The target is a short chain dehydrogenase-like proteobacteria domain-containing protein from Erythrobacter.

Target sequence: MTLAQYHVSDLPEGPLQASAVFFAGHLDAVREAMGKGDLVIVLPPAGPDHTDWRQSLARDLARDAAPTRVNVIGAGDETQCRALIGYLAGAKGVTGHYAQTHD

Starting nanobody, numbered sequentially along the chain: QVQLQESGGGLVQAGGSLRLSCAASGRTVSLLTVGWFRQAPGKEREFVATIRNGRGDTYYTDSVKGRFTISRDNAKNTVYLQMNSLKPDDTAVYYCAASYAYYDDPYDEEYYDYWGQGTQVTVSS

Computed backbone of the complex, before any changes:
Amino acid sequence: MTLAQYHVSDLPEGPLQASAVFFAGHLDAVREAMGKGDLVIVLPPAGPDHTDWRQSLARDLARDAAPTRVNVIGAGDETQCRALIGYLAGAKGVTGHYAQTHD
Amino acid sequence: QVQLQESGGGLVQAGGSLRLSCAASGRTVSLLTVGWFRQAPGKEREFVATIRNGRGDTYYTDSVKGRFTISRDNAKNTVYLQMNSLKPDDTAVYYCAASYAYYDDPYDEEYYDYWGQGTQVTVSS
Repeated sequence: MTLAQYHVSDLPEGPLQASAVFFAGHLDAVREAMGKGDLVIVLPPAGPDHTDWRQSLARDLARDAAPTRVNVIGAGDETQCRALIGYLAGAKGVTGHYAQTHD
Repeated sequence: QVQLQESGGGLVQAGGSLRLSCAASGRTVSLLTVGWFRQAPGKEREFVATIRNGRGDTYYTDSVKGRFTISRDNAKNTVYLQMNSLKPDDTAVYYCAASYAYYDDPYDEEYYDYWGQGTQVTVSS
């Protein structure tokens, strides 16, 4: 399991504030990590009101990184999150996706 | 651009302690996965410990578990390696290394993009 991961530990609960914090505080680091190869971004769990900005993030980063793969996970359950990271490591055609693991 | 500066190396008797510091500049250290590697004379550089970006989960090679502790001070933008119960086999140049990415198997030095110049630790018998 050698897929590069970038973890975000805290984001605000509201989707507008969470997206603003992500772009101000993490985007540059994520872009540096993307320069080294395929990447999964691991975000805190969030409700469905965050799906739009998280899905758009995944799509935009993947477009910018091609042919490097970039995907985004909302990390609910740690075991399921590890399983999804393992799947993404081998899934060469999978990029630009957002998925959340369930509790 | 991330720059790393190690300090705290020196000569110590077996059984003693040292604390190494890795001061980061250019980026906030909590955004970085930071590891320590060491290289004894005539040997390959080997993994010692790492602390993951963000939440700060830690991982140690077996030979140092229970003796070494990696930690992070965000206010000082510095990662520490506390080395207790030192043995002559711990003698090496210790390097601080960093990356924005984390890998579940953090042993490989190829995963780290930024490196300090090293600090010598010598443990006398």

Every structure and binding effect described here comes from computation, not from experiment.

## Round 1: Y103I

The first edit is Y103I, in the binder's CDR3, where the tyrosine lies against the target's T2, L3 and A4. Predicted binding is much weaker, and the edit is dropped. The variant cannot be placed reliably on the target. A broad aromatic ring probably covers this stretch of chain in a way that a short, branched isoleucine cannot.

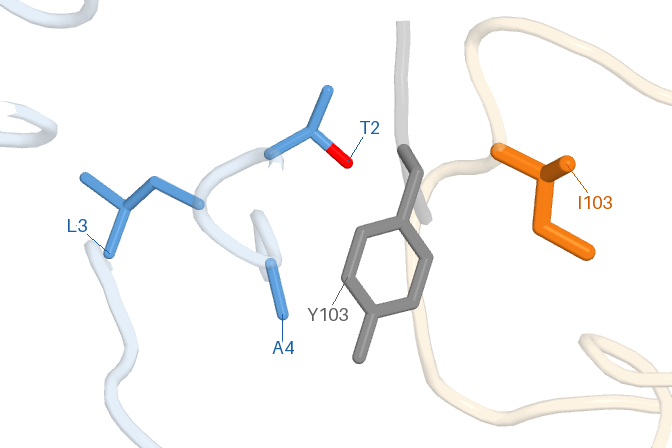
Y103I beside target T2, L3 and A4, with the old side chain in gray, the new one in orange and target residues in blue. Only one of the repeated predictions is pictured each time, with dashes for its possible hydrogen bonds; the text counts only contacts that most of the models share.

## Round 2: Y102F

Y102F removes the hydroxyl from a CDR3 residue whose backbone hydrogen-bonds to the backbone of target Q5. The variant comes out ahead in the prediction and becomes the working design. F102 keeps that bond and also packs against Q5. The hydroxyl seems unnecessary, and the less polar ring may settle more easily onto the target.

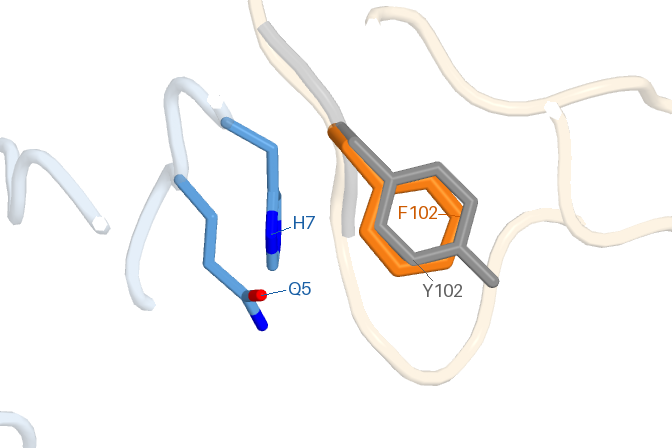
Y102F with target Q5 and H7.

## Round 3: L31I + D104V

L31, in CDR1, rests on target A29, while D104, in CDR3, hydrogen-bonds to target Q5 and forms a salt bridge with target R82. Together, L31I + D104V are expected to hurt badly. Both new side chains only graze the target, and the binder's R52 and N53 lose their hydrogen bonds to target H7. Valine cannot replace the polar bonds of aspartate, a plausible cause, though L31I may share the blame.

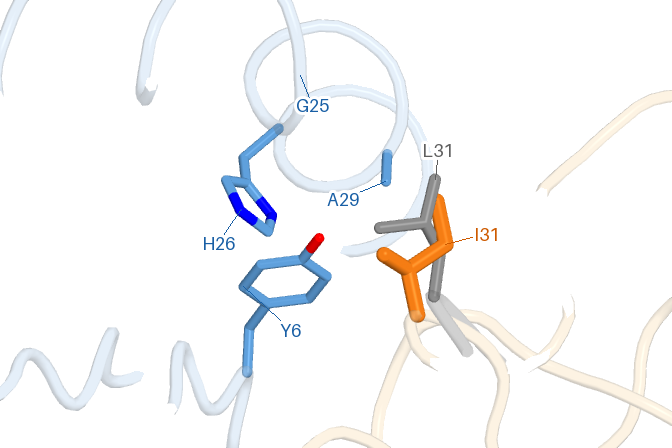
L31I with target Y6, G25, H26 and A29.

## Round 4: Y100M + A101M + Y103H + D104Q

These edits all fall in CDR3. Y100 covers the target's helical A29, E32 and A33, and A101 brushes A4, Q5 and A33. Y103 lies along target T2 to A4, and D104 bonds to Q5 and R82. The combination falls far behind in the prediction, with no dependable model of the complex. Changing so much of the main contact loop probably removes several supports at once.

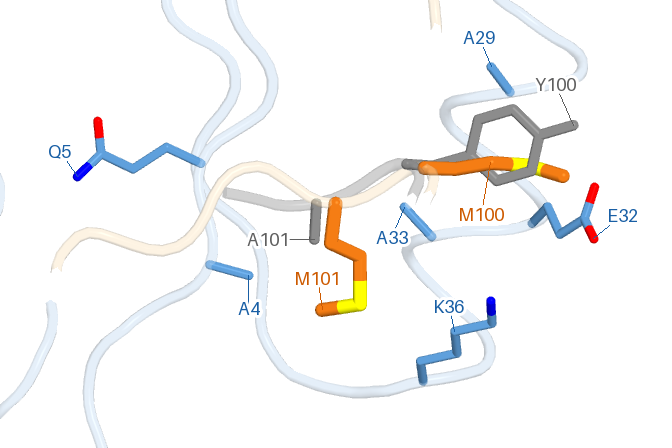
Y100M and A101M with target A4, Q5, A29, E32, A33 and K36.

## Round 5: D57K + D113L

D57, in CDR2, has no lasting target contact, whereas D113, in CDR3, packs against target K36 and forms a salt bridge with it. With D57K + D113L, predicted binding is far weaker. K57 gains a salt bridge to target E78, but L113 offers K36 only packing, and the binder's R52 loses its hydrogen bond to target H7. The new charge pair apparently does not make up for the losses.

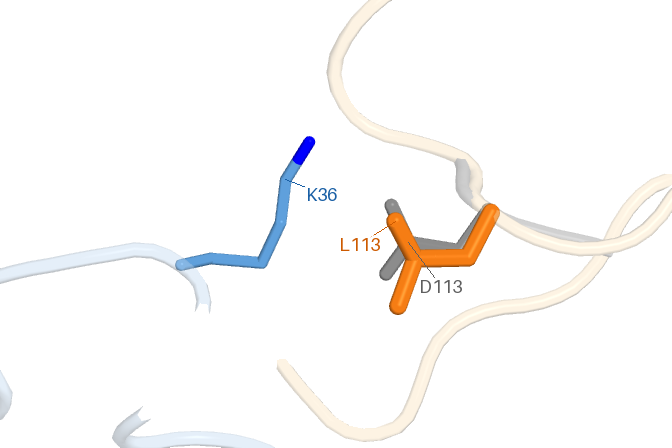
D113L with target K36.

## Round 6: L31F + R52H + Y111L + D113E

This round touches all three CDRs. L31 sits on target A29, R52 packs and hydrogen-bonds with H7, Y111 skims T2, and D113 pairs with K36. The set is predicted to be very harmful and yields no trustworthy pose. Histidine is shorter than arginine and glutamate is longer than aspartate, so both polar contacts could be misaligned, but no single cause can be picked out.

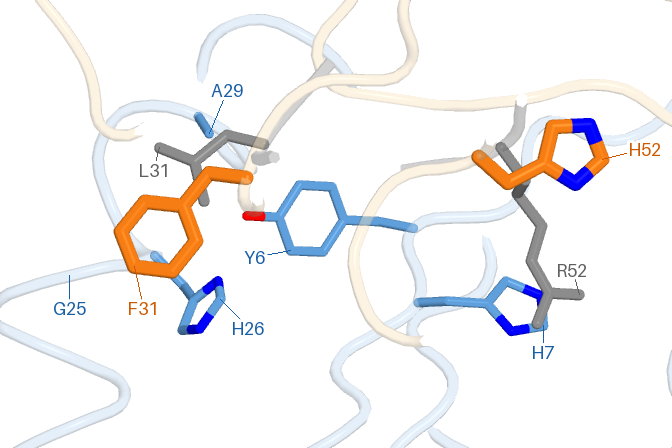
L31F and R52H with target Y6, H7, G25, H26 and A29.

## Round 7: G54Y + D113W

Two large aromatics replace G54, a CDR2 residue that lightly touches target H7 and S9, and D113, the partner of target K36. The pair comes out far behind in the prediction. Y54 packs on H7 and S9, and W113 on A33 and K36, but the salt bridge is gone, as is the bond from the binder's N53 to the H7 backbone. Added bulk seems a poor exchange for well-placed polar bonds.

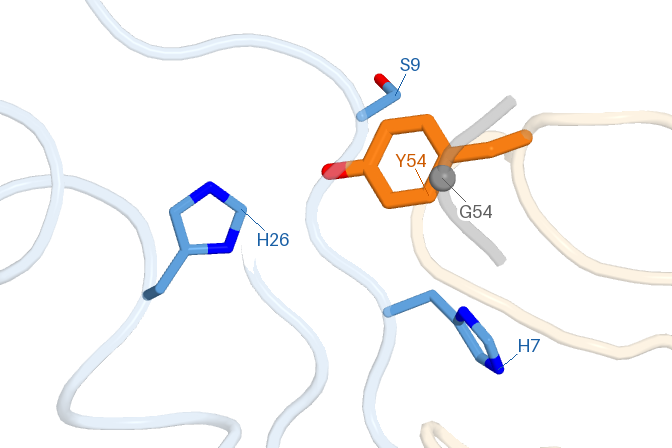
G54Y with target H7, S9 and H26.

## Round 8: N53D + G54M

In CDR2, N53 packs against target Y6 and hydrogen-bonds to the backbone of H7, and G54 lies at the fringe of H7 and S9. N53D + G54M is expected to hurt considerably. M54 reaches S9, but D53 hardly meets H7 and the backbone bond disappears. Aspartate lacks the hydrogen-bond donor of asparagine, which could explain this. Filling the space beside the glycine may also displace the loop.

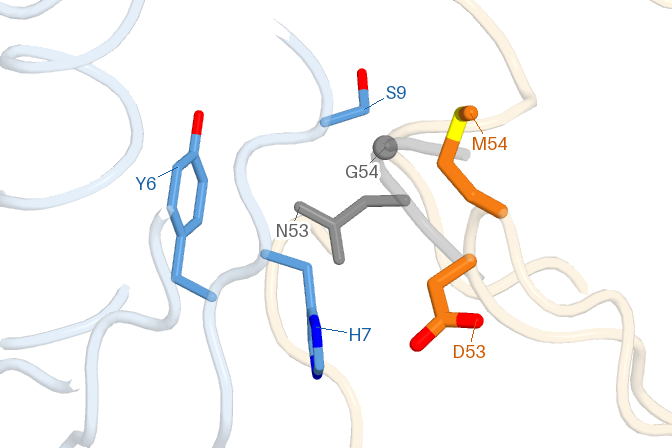
N53D and G54M with target Y6, H7 and S9.

## Round 9: L31K + N53H + A101V + D108N

Before these edits, L31 contacts target A29, and N53 contacts Y6 and the H7 backbone. A101 only grazes A4, Q5 and A33, and D108, in CDR3, has no steady partner. Predicted binding is stronger, and all four edits enter the working design.

K31 now packs on target H26, H53 keeps the backbone bond while packing on H7, and V101 fits against A4, Q5 and Y6. N108 still makes no steady contact. The binder's R27 and Y114 gain hydrogen bonds to target Y6 and E32, respectively. Snugger packing along the target strand is a likely contributor, although the credit belongs to the set.

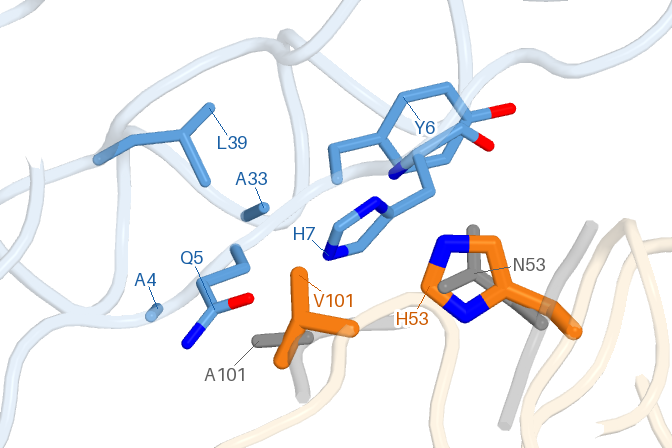
A101V and N53H with target A4, Q5, Y6, H7, A33 and L39.

## Round 10: R27Y + Y114N

R27, in CDR1, and Y114, in CDR3, supply those new hydrogen bonds to target Y6 and E32. Replacing them through R27Y + Y114N is predicted to be strongly harmful. Y27 makes only glancing contact with Y6 and A29, and N114 makes none that lasts. Asparagine is probably too short to reach E32, and a new bond from the binder's D105 to target T2 does not appear to compensate.

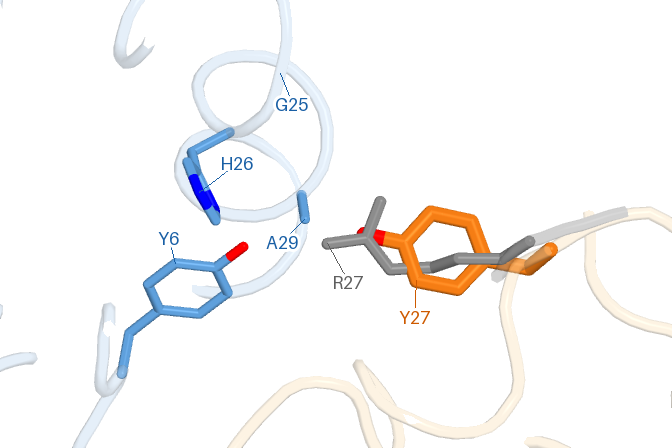
R27Y with target Y6, G25, H26 and A29.

## Round 11: P106F + Y111G

Both CDR3 residues are peripheral: P106 has no stable target contact, and Y111 just reaches target T2. P106F + Y111G is predicted to be helpful and is carried forward. F106 remains off the interface and G111 only skims target M1. Their neighbours change more, as Y103 and D105 pack on M1 and the D104 backbone bonds to target T2. Removing a proline and adding a glycine may free the loop to wrap around the target's N-terminus.

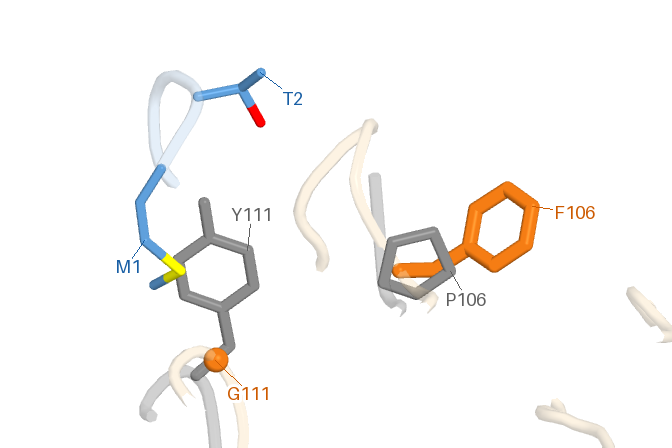
Y111G and P106F with target M1 and T2.

## Round 12: R52D + Y103L + G111P + Y114K

At this point R52 packs and bonds with target H7, Y103 covers M1, L3 and A4, G111 brushes M1, and Y114 bonds to E32. With the four edits, predicted binding becomes much weaker. D52 retains a hydrogen bond to H7 without the packing, L103 leaves M1 for T2, and neither P111 nor K114 holds a contact. The D104 backbone also releases target T2. Proline may stiffen the loop unfavorably, but it is only one suspect.

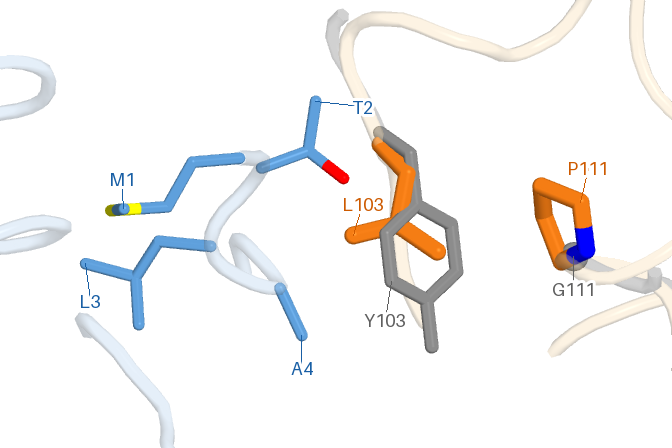
Y103L and G111P with target M1, T2, L3 and A4.

## Round 13: K31R + R52Y + F102L + G111M

In the working design, K31 hydrogen-bonds to the backbone of target G25, R52 holds H7, F102 pairs with the Q5 backbone, and G111 is near M1. This variant lands far behind in the prediction. R31 and L102 preserve the backbone bonds, but Y52 loses hold of H7 and M111 merely grazes T2. The binder's Y103 and D105 also come away from M1. Loosening both ends of the target's N-terminal segment is a reasonable explanation.

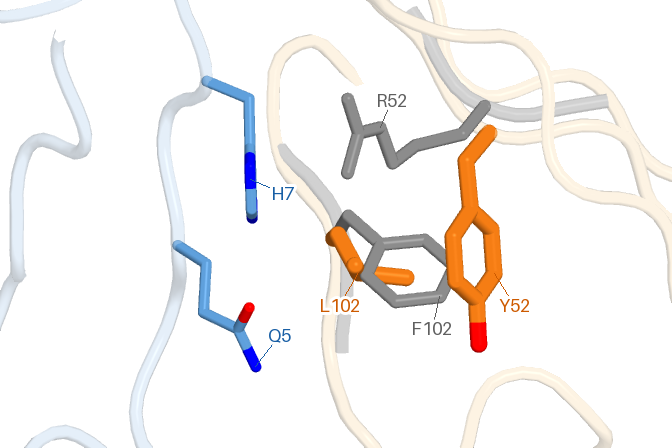
F102L and R52Y with target Q5 and H7.

## Round 14: G111D

G111D puts a carboxylate on a residue that is only just in reach of target M1. Predicted binding is weaker, so glycine stays. D111 touches M1 just as lightly, while the binder's E110 loses its packing there, R27 releases target Y6, and Y100 leaves A29. The local contacts do not explain the result. One possibility is repulsion within an already acidic loop.

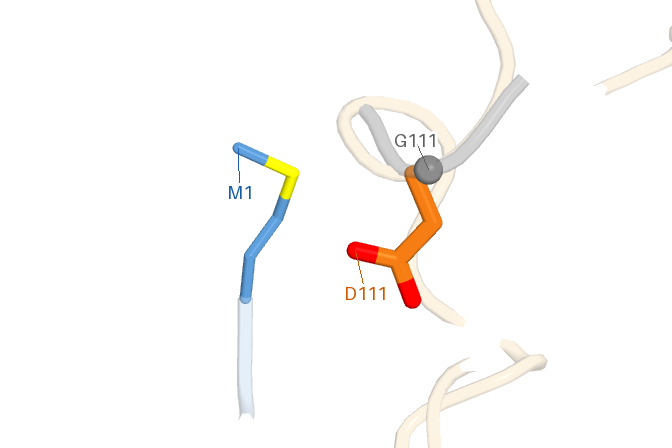
G111D with target M1.

## Round 15: H53Q + R55G + N108D + G111R

H53 packs on target Y6 and H7 and bonds to the H7 backbone, while R55, also in CDR2, forms a salt bridge with target E78. N108 now packs on M1, which G111 skims. The set is predicted to be harmless but no improvement, and the working design is unchanged.

Q53 reproduces the contacts of histidine. The E78 salt bridge and the packing at 108 are lost, but R111 packs on target T2 and the binder's R27 trades Y6 for a salt bridge with E32. Gains and losses may roughly cancel.

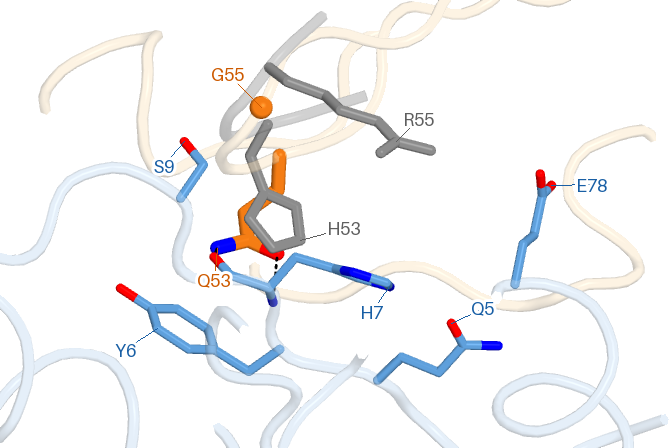
H53Q and R55G with target Q5, Y6, H7, S9 and E78.

## Round 16: D113A

D113A trims away the carboxylate that pairs with target K36. On its own, this edit is expected to hurt, and it is not kept. A113 scarcely reaches the lysine, and other contacts are unchanged. This is the cleanest evidence that the aspartate contributes, most likely through its salt bridge, and it fits the losses with leucine and tryptophan in rounds 5 and 7.

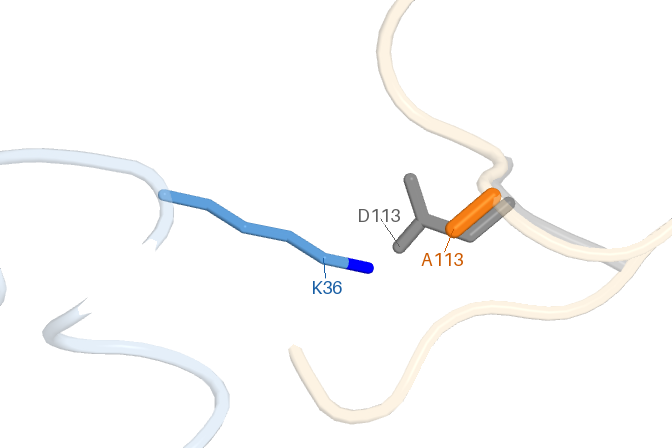
D113A with target K36.

## Round 17: V101W + Y114T

V101 nestles against target A4 and Q5, and Y114 hydrogen-bonds to target E32. V101W + Y114T is predicted to be severely harmful, leaving no credible binding pose. Tryptophan may be too large for the space that valine fills, and threonine too short to reach E32. Either edit could be responsible.

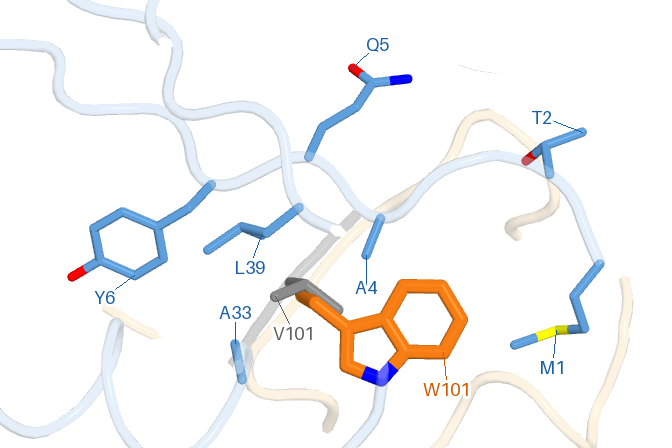
V101W laid onto the working design's pose, with target M1, T2, A4, Q5, Y6, A33 and L39.

## Round 18: F102A + Y103M + D104A + Y114L

F102 pairs with the backbone of target Q5, Y103 covers M1, L3 and A4, D104 bonds to T2 and Q5, and Y114 bonds to E32. Predicted binding is far weaker after the four edits, and the modelled placement is unreliable. Backbone bonds could in principle survive, but they probably depend on the aromatic and polar side chains to hold the loop in position.

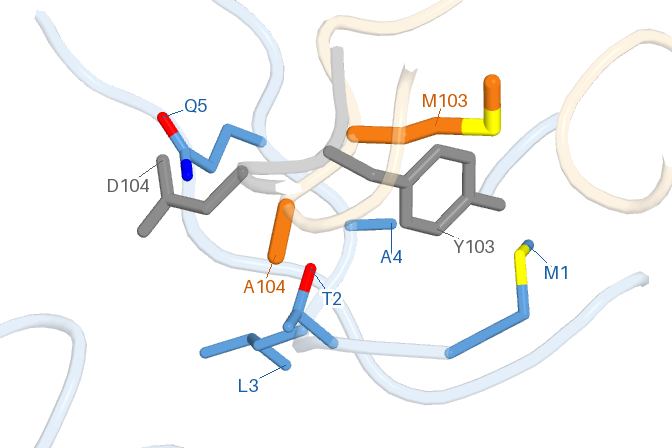
Y103M and D104A laid onto the working design's pose, with target M1, T2, L3, A4 and Q5.

## What the predictions favor

The best design is the one from round 11, carrying L31K + N53H + A101V + Y102F + P106F + D108N + Y111G. It comes out far ahead of the start in the prediction, with a confidently modelled interface.

Final sequence: QVQLQESGGGLVQAGGSLRLSCAASGRTVSKLTVGWFRQAPGKEREFVATIRHGRGDTYYTDSVKGRFTISRDNAKNTVYLQMNSLKPDDTAVYYCAASYVFYDDFYNEEGYDYWGQGTQVTVSS

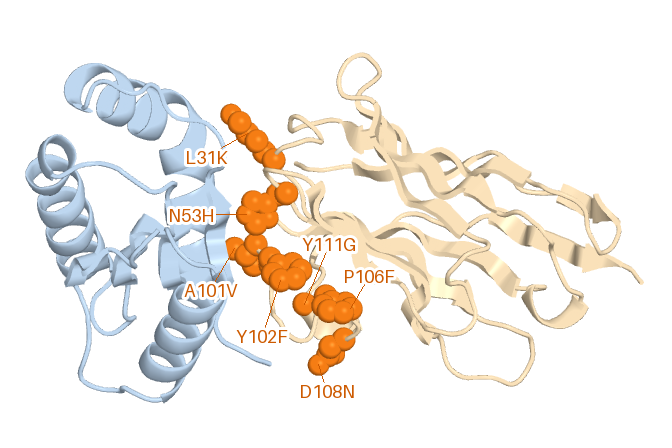
The final complex, with the target in pale blue, the binder in pale orange and side chains that differ from the start as orange spheres.

The predictions favor a binder that follows the target's N-terminal segment from M1 to H7. In CDR3, that means a compact hydrophobe at 101, phenylalanine at 102 with its backbone paired to target Q5, and tyrosine at 103 over M1, L3 and A4. Aspartates at 104 and 105 supply hydrogen bonds to Q5 and T2, and glycine at 111 suits the loop as it surrounds M1. In CDR2, target H7 is best served by arginine at 52 and a hydrogen-bonding side chain at 53, such as histidine or glutamine.

On the adjacent target helix, the favored contacts are Y100 over A29 and E32, Y114 bonded to E32, and D113 paired with K36. From CDR1, K31 reaches the target's G25 backbone and R27 its Y6. The salt bridge from R55 to target E78 looks more replaceable.

The clearest things to avoid are isoleucine at 103, aspartate at 111 and removal of the carboxylate at 113, each tested alone. Bulky residues at 54 or 101, aspartate at 53 and replacements for R52, D104 or Y114 also look unfavorable, though they were only tried in combinations. Overall, the predictions favor modest gains in packing that leave the central polar bonds intact.